# Nanobody substitutions at the core-binding domain of XerC

How does a binder cover a helical surface where nonpolar side chains lie among arginines and aspartates? Burying the nonpolar groups is generally favorable, but taking water away from their charged neighbors has a price. That is the problem posed by this site on the core-binding domain of the tyrosine recombinase XerC from Lacticaseibacillus paracasei.

Target sequence: MKPIAAFQEYLEVERQYSPETVTAYLSDLQEFQAFLKANGGFTDFRHVDDLDVQTYLTDLNKQDLARTSIARKISSLRSFYRYLT

Starting nanobody: EVQLVESGGGVVQPGRSLRLSCAASGFTFILYDMHWVRQAPGKGLEWIGNIDVLGNTDYNPSLKSLVTISRDDSTNTLYLQMNSLRAEDTAIYYCAREELIVLSSSVLSRLDYWGKGTLVTVSS

Modelled complex:
């Protein structure tokens, strides 16, 4: 099972998050993966380091996203990486 | 280079208030949750509290009524307000940055960069 699909199941079954929250978290992860593929050739979420995440979030901040949107993306990434560990 | 520099420490009388500052540089401050930690002489590290990127705070229950954490993202500065200081509040006070994604169960283990600390002495 791919990591994002496994995470979806975790959010739905273990955490019992609302469909809206699950959709938002998965969308955030897909955006993050697309960024990594565009900027370094993504291979594995487990090989991502803190600098990769900082670079992504800094790029989003430059795009003038609302602070709450950036905070949610931080939350989804933290939730995902906590799940992976 | 990530730098955190605390200031505002010194000698204060019991019952008084004190505000500490932490100047941050070398990273995008607004993306990080920030923490205050203290260490009394001869004691271990004691977590005081944190403030997230939205400004929401969480505190050590034993200190909650005595402290307030705030941040000013326009000046990259973290603050700790302490009220009704007691002799047992004598400690070195550190600000620290929380990692973005590698989380452990222990709060202190999640803090990747620390300042050198500022000494607060509460003495009559």
């Amino acid at each position: 099972m791919k990591p994002i699909a496994a995470f979806q199941e975790y959010l739905e079954v273990e955490r019992q998050y609302s469909p809206e929250t699950v959709t938002a978290y998965l969308s955030d992860l897909q955006e993050f993966q697309a960024f990594l593929k565009a900027n370094g050739g993504f291979t594995d979420f487990r090989h991502v380091d803190d600098l990769d995440v900082q670079t992504y979030l800094t790029d989003l901040n430059k795009q003038d996203l609302a602070r709450t949107s950036i905070a949610r993306k931080i939350s989804s990434l933290r939730s995902f990486y906590r799940y992976l560990t | 280079e990530v730098q955190l520099v605390e200031s505002g420490g010194g000698v204060v009388q019991p019952g008084r208030s004190l505000r500490l500052s932490c100047a941050a540089s070398g990273f995008t401050f607004i993306l990080y949750d920030m923490h205050w930690v203290r260490q009394a002489p001869g004691k271990g590290l004691e977590w005081i509290g944190n403030i997230d990127v939205l400004g929401n705070t969480d505190y050590n229950p034993s200190l909650k009524s005595l402290v307030t954490i705030s941040r000013d993202d326009s000046t990259n500065t973290l603050y700790l307000q302490m009220n009704s200081l007691r002799a047992e509040d004598t400690a070195i006070y550190y600000c620290a940055r929380e990692e973005l994604i590698v989380l452990s169960s222990s709060v202190l283990s999640r803090l990747d960069y620390w300042g050198k600390g500022t000494l607060v002495t509460v003495s009559s």

All structures, and every rise or fall in binding, come from computation and have not been checked by experiment. Residues are numbered sequentially along each chain, without an antibody numbering scheme. Substitutions are always in the binder, and each variant is compared with the parent sequence, the best design up to that point. They carry forward only when the variant becomes the parent.

## I30E and L100K

Together, I30E in CDR1 and L100K in CDR3 are predicted to impair binding. In the parent, I30 rests against target R67, while L100 lies across target D50, V53, Q54 and L57. The variant cannot be placed reliably, so its contacts are unknown. Putting charges at two packing positions is a plausible cause.

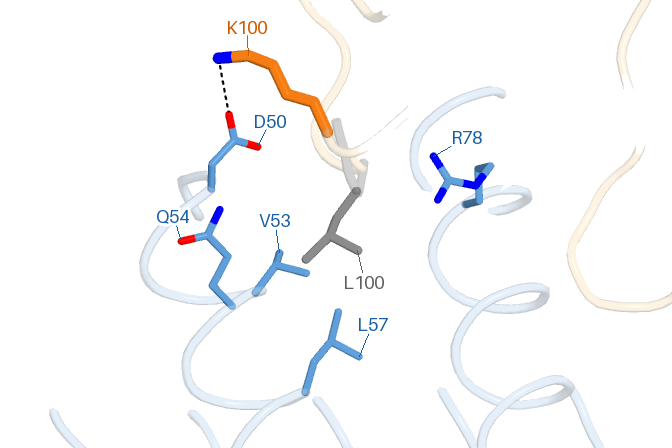
L100K beside target D50, V53, Q54 and L57, with the old side chain gray, the new one orange and target residues blue. Dashes in these pictures mark polar contacts in a single prediction; the text goes by what most predictions agree on, which may be fewer bonds.

## D33Y

Computed binding goes up with D33Y in CDR1, and this variant becomes the parent sequence. The aspartate forms a salt bridge with target R78, whereas the tyrosine packs against it. An aromatic face may suit this arginine better than a second carboxylate, since binder E98 already supplies one. Elsewhere, binder L103 reaches target T85, and binder T28 loses its hydrogen bond to target T58.

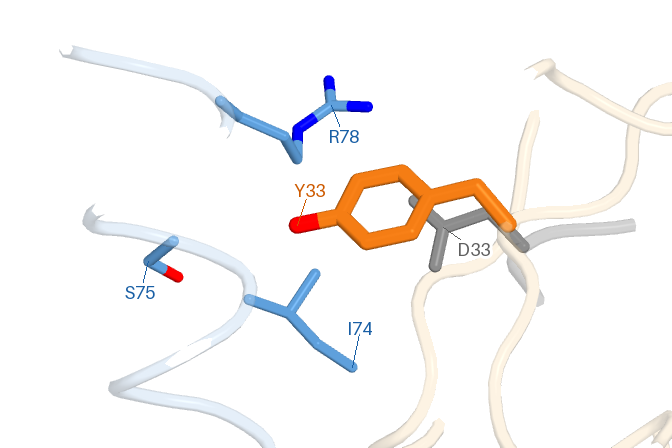
D33Y with target I74, S75 and R78.

## I30V and L103I

The pair I30V and L103I leaves computed binding about the same, so the parent stays. Valine still lies against target R67, though without the backbone hydrogen bond, and isoleucine preserves the CDR3 contact with target T85. Both positions seem to tolerate a similar aliphatic side chain.

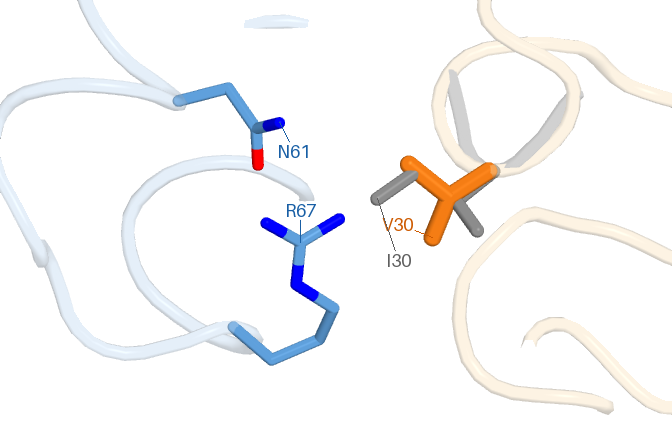
I30V near target N61 and R67.

## L31F and E99R

The calculation favors L31F with E99R, and both enter the parent sequence. In CDR1, leucine contacts target L57, and the larger phenylalanine covers T58 as well. In CDR3, arginine replaces a glutamate close to target D50, but only grazes that residue. Binder V102 also gains a backbone hydrogen bond with target R82. Broader packing and relief of charge repulsion could each contribute.

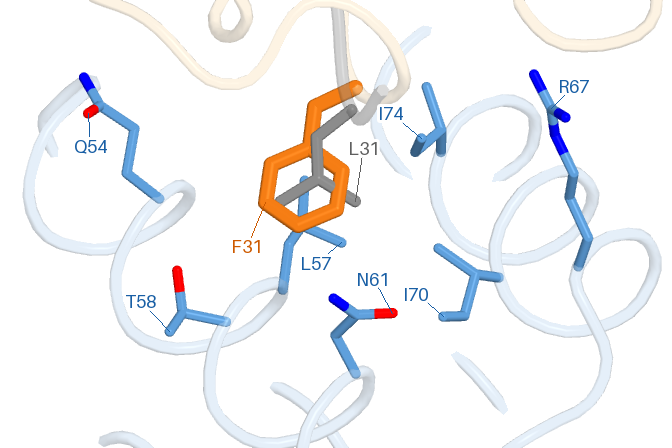
L31F among target residues including L57, T58 and N61.

## L100E and S104Y

With L100E and S104Y in CDR3, the nanobody is expected to be a much weaker binder. The parent's L100 nestles against target V53, Q54 and L57, while S104 just brushes target T85. No dependable model of the new complex emerges. A carboxylate would probably be costly on this largely nonpolar patch beside target D50, although the tyrosine may matter too.

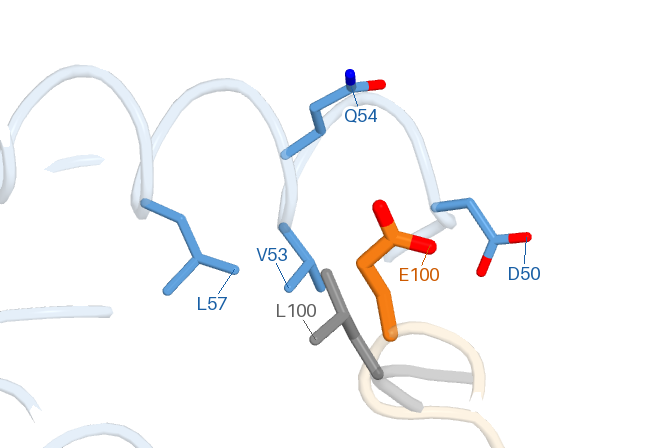
L100E with target D50, V53, Q54 and L57.

## I30L and Y32G

Computed binding goes down when CDR1 carries I30L and Y32G. Leucine maintains the contact with target R67, but glycine gives up the tyrosine's hydrogen bond to target Q54. Binder F31 gains packing, while I101 and V102 in CDR3 lose backbone hydrogen bonds. Glycine's flexibility may alter how the loops sit together.

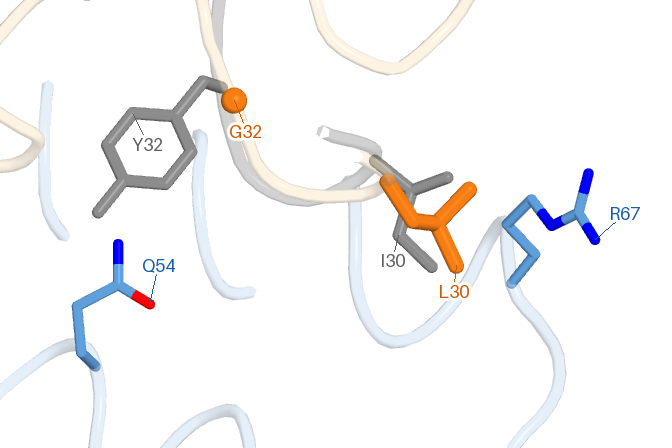
I30L and Y32G beside target Q54 and R67.

## Y33S and I101G

Combining Y33S with I101G is strongly disfavored by the calculation. Serine trades ring packing on target R78 for a hydrogen bond. In CDR3, I101 fits against target D49, D50, V53 and Y81, whereas glycine makes only glancing contacts and loses the backbone hydrogen bond to D50. Stripping away so much packing surface probably outweighs a new salt bridge from binder R99 to target D50.

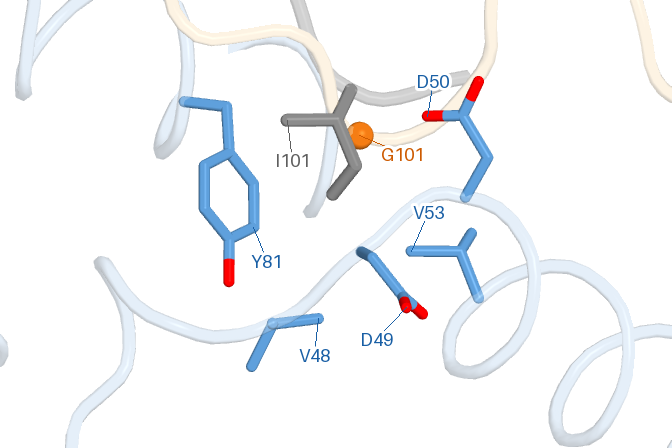
I101G with target V48, D49, D50, V53 and Y81.

## V107T

V107T makes no appreciable difference to predicted binding and is not kept. Neither side chain at this CDR3 position has a lasting contact with the target, which may explain why a hydroxyl is tolerated. The backbone hydrogen bond between binder V102 and target R82 disappears without evident cost.

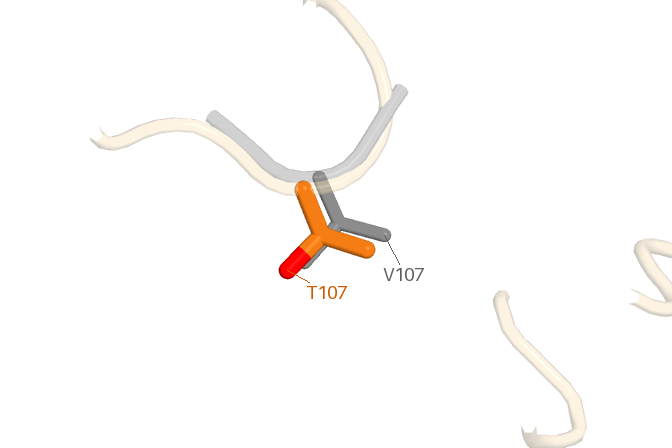
V107T, with no target residue close enough to draw.

## E98S and L100Y

E98S and L100Y in CDR3 are predicted to impair binding severely. Serine cannot reproduce the salt bridge from E98 to target R78, and tyrosine may be too bulky for leucine's place against target V53, Q54 and L57. Both ideas rest on the parent structure, because the variant's placement is uncertain.

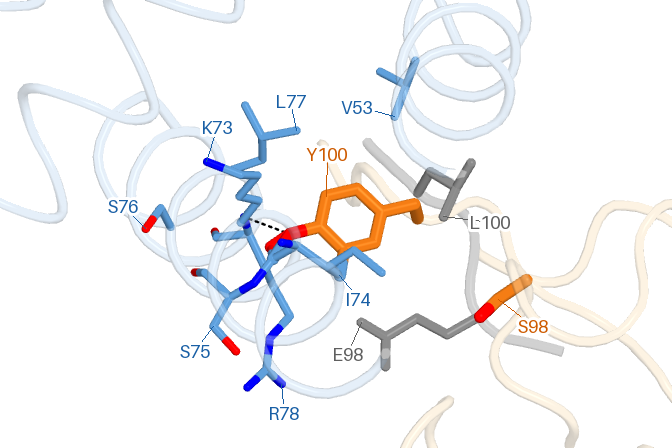
L100Y and E98S with target residues including V53, I74 and R78.

## Y33D and L54E

The variant bearing Y33D and L54E is expected to be a weaker binder. Aspartate forms salt bridges with target R78 and R82. In CDR2, glutamate keeps leucine's contact with target A71 and hydrogen-bonds to S75, but leaves target R67 and T68. The new polar interactions apparently do not repay the lost ring and aliphatic packing.

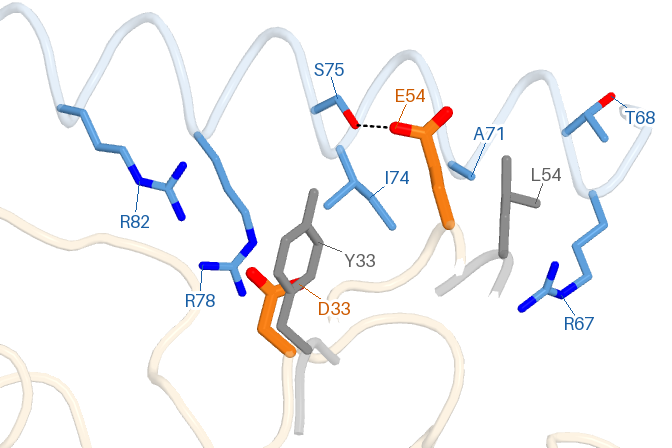
L54E and Y33D near target R67, T68, A71, S75, R78 and R82.

## V102F and S109E

V102F and S109E in CDR3 are predicted to improve binding, and both join the parent sequence. Valine meets target R82 through packing and a backbone hydrogen bond; phenylalanine drops that bond but lies against both R78 and R82. Position 109 makes no persistent contact before or after. The ring is the more visible explanation, though glutamate could add a longer-range attraction to these arginines.

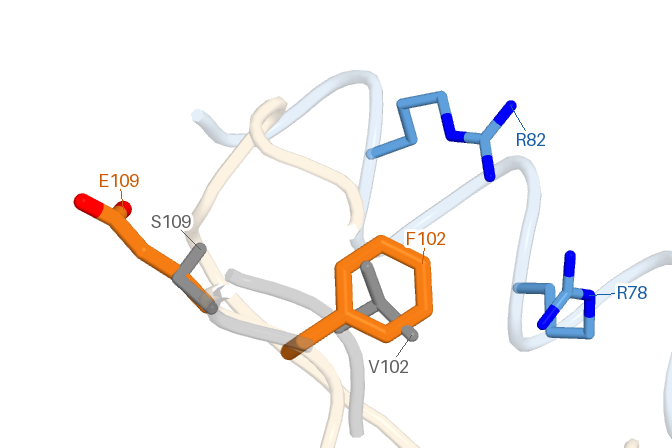
V102F and S109E with target R78 and R82.

## T28N and I101L

The calculation disfavors T28N with I101L. In CDR1, asparagine skims target T58, where threonine has no steady partner. Leucine reaches the same target residues as isoleucine (V48, D49, V53 and Y81), yet binder positions 100 and 101 both lose their backbone hydrogen bonds to target D50. Isoleucine's beta branch may help position this stretch of loop.

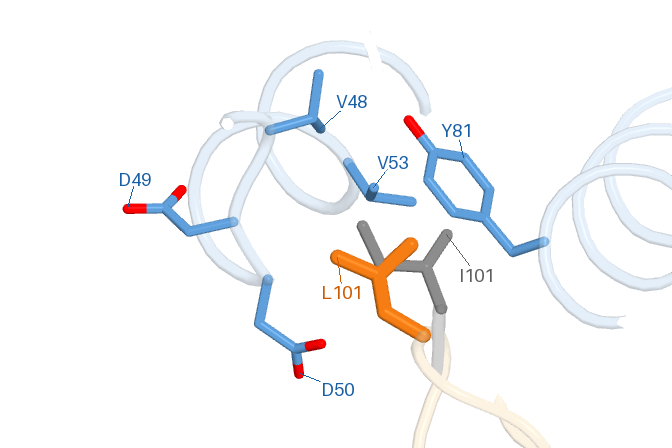
I101L among target V48, D49, D50, V53 and Y81.

## E98A and L100Q

Computed binding goes down sharply with E98A and L100Q. Alanine removes the salt bridge to target R78. Glutamine retains the backbone hydrogen bond to target D50 and the contact with target V53, but no longer covers Q54 or L57. Binder F102 also leaves target R78. Charge pairing and packing are lost together, so their shares cannot be separated.

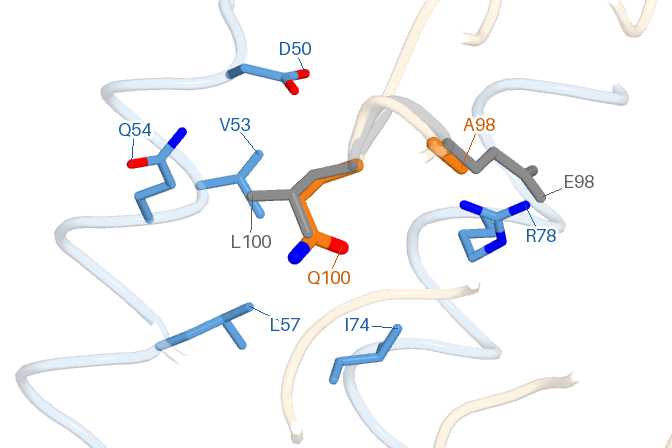
L100Q and E98A beside target D50, V53, Q54, L57 and R78.

## F102E and D112K

A weaker binder is expected from F102E and D112K. Lysine removes a CDR3 negative charge near target D50 without finding a partner. Glutamate abandons the ring's contacts with target R78 and R82 and sits beside target D49 and D50. Despite hydrogen bonds to D50, lost packing and fresh repulsion seem to dominate.

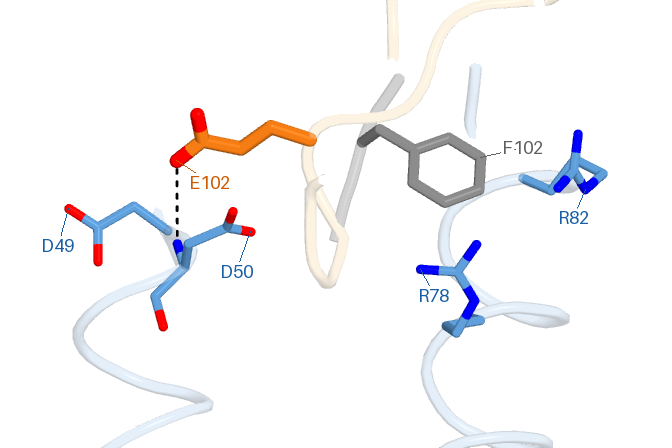
F102E with target D49, D50, R78 and R82.

## S104D and R110K

S104D paired with R110K in CDR3 is disfavored by the calculation. Position 104 remains in marginal contact with target T85, and lysine, like arginine, holds a positive charge near target R78 and R82. These direct contacts do not explain the result, although binder F102 does lose its packing against R78.

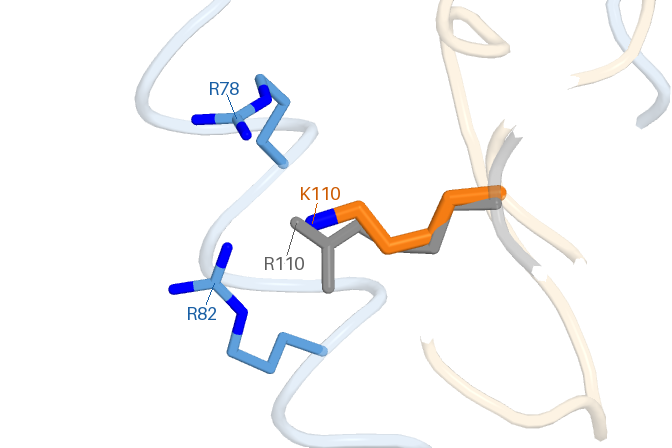
R110K near target R78 and R82.

## F31M and L103E

Introducing F31M and L103E is predicted to impair binding greatly. Methionine keeps target L57 and N61 as neighbors and exchanges T58 for I70, while glutamate scarcely reaches target T85, where leucine packs. These shifts look modest for so large an effect. Losing a rigid ring and charging a nonpolar contact may both be costly.

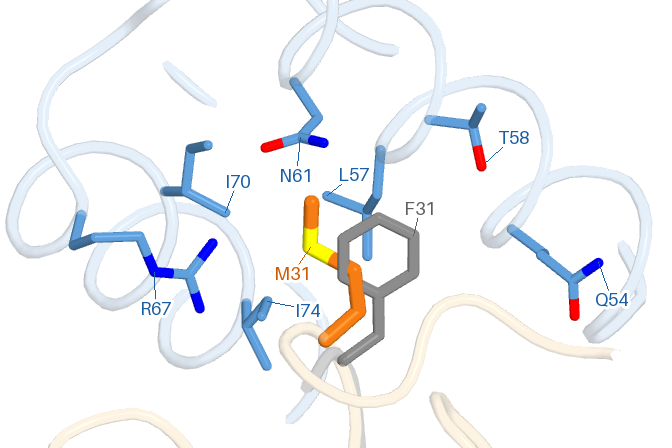
F31M among target residues including L57, T58, N61 and I70.

## Y33S

On its own, Y33S lowers computed binding. Serine makes no stable contact in place of the ring's packing on target R78, and binder F102 slips off that arginine too, suggesting that the two rings support each other. The drop is smaller than with Y33S and I101G together, which points to an added cost from glycine, although the parents differ.

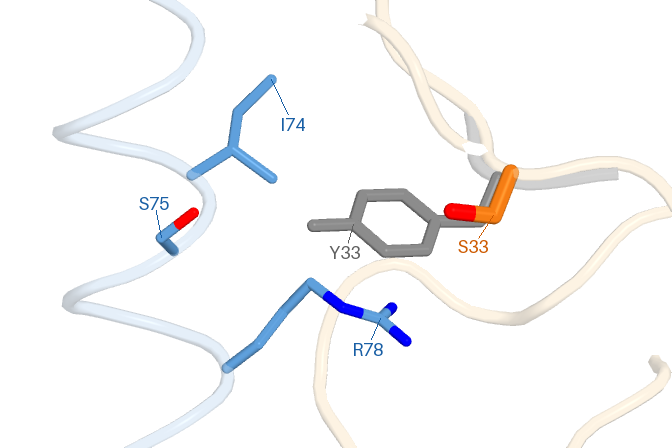
Y33S beside target I74, S75 and R78.

## Y32F and I101R

The calculation strongly disfavors Y32F with I101R. Either ring at position 32 only brushes target Q54. Arginine keeps the contact with target Y81 and the backbone hydrogen bond to D50, and adds a bond to the backbone of target V48. However, it loses isoleucine's packing on target V48, D49 and V53, which seems the likelier source of the penalty.

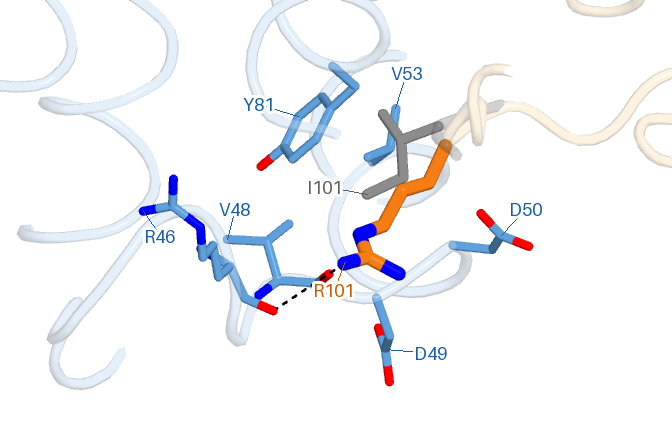
I101R with target R46, V48, D49, D50, V53 and Y81.

## Y32V and S104V

With Y32V and S104V, computed binding goes down. Position 32 loses its light contact with target Q54, and position 104 still hardly engages target T85. The effect may be indirect: binder L100 leaves target L57 and binder F102 leaves target R78, even as binder L103 picks up target R46 and Y81.

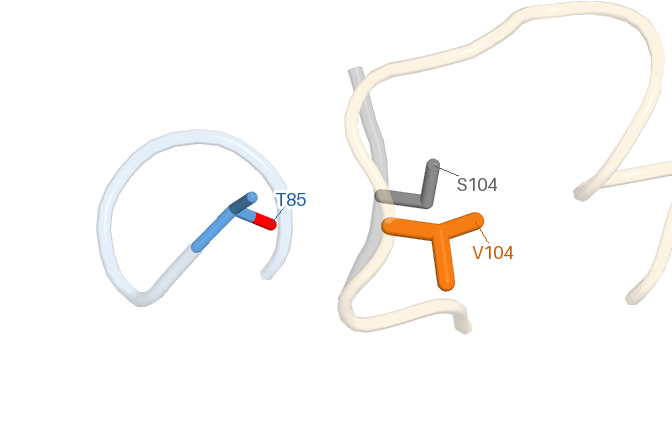
S104V near target T85.

## The resulting sequence and its interface

The best design of the series carries L31F, D33Y, E99R, V102F and S109E. It is expected to be a much stronger binder than the starting nanobody, and its interface is modelled with confidence.

Final sequence: EVQLVESGGGVVQPGRSLRLSCAASGFTFIFYYMHWVRQAPGKGLEWIGNIDVLGNTDYNPSLKSLVTISRDDSTNTLYLQMNSLRAEDTAIYYCARERLIFLSSSVLERLDYWGKGTLVTVSS

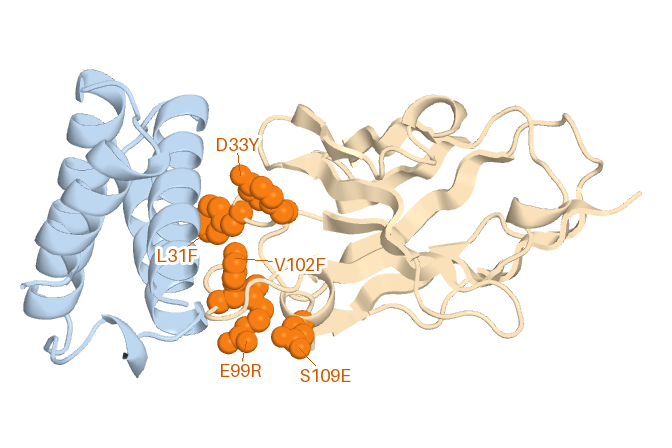
The whole final complex, with the target pale blue, the binder pale orange and side chains that differ from the start as orange spheres.

## What this target wants from a binder

The predictions favor branched aliphatic residues at the center of CDR3. Binder L100 and I101 cover the patch around target V53, L57 and Y81 while their backbones hydrogen-bond to target D50. Every variant that replaces either fares worse, even with leucine at 101, though each also carries a second substitution.

Around target R78 and R82, the calculation prefers aromatic packing from binder Y33 and F102, alongside the salt bridge from binder E98. The evidence is cleanest at position 33, where single substitutions rank tyrosine above aspartate and serine.

The favored interface also places binder F31 against target L57, T58 and N61, and binder V53 and L54 around target A71. Aliphatic side chains at binder positions 30 and 103 meet target R67 and T85, respectively, with some latitude in shape.

The predictions argue against charging these packing positions, shrinking binder Y32, Y33 or I101, and adding carboxylates near target D50. On this surface, a new hydrogen bond or salt bridge is generally not predicted to make up for lost packing.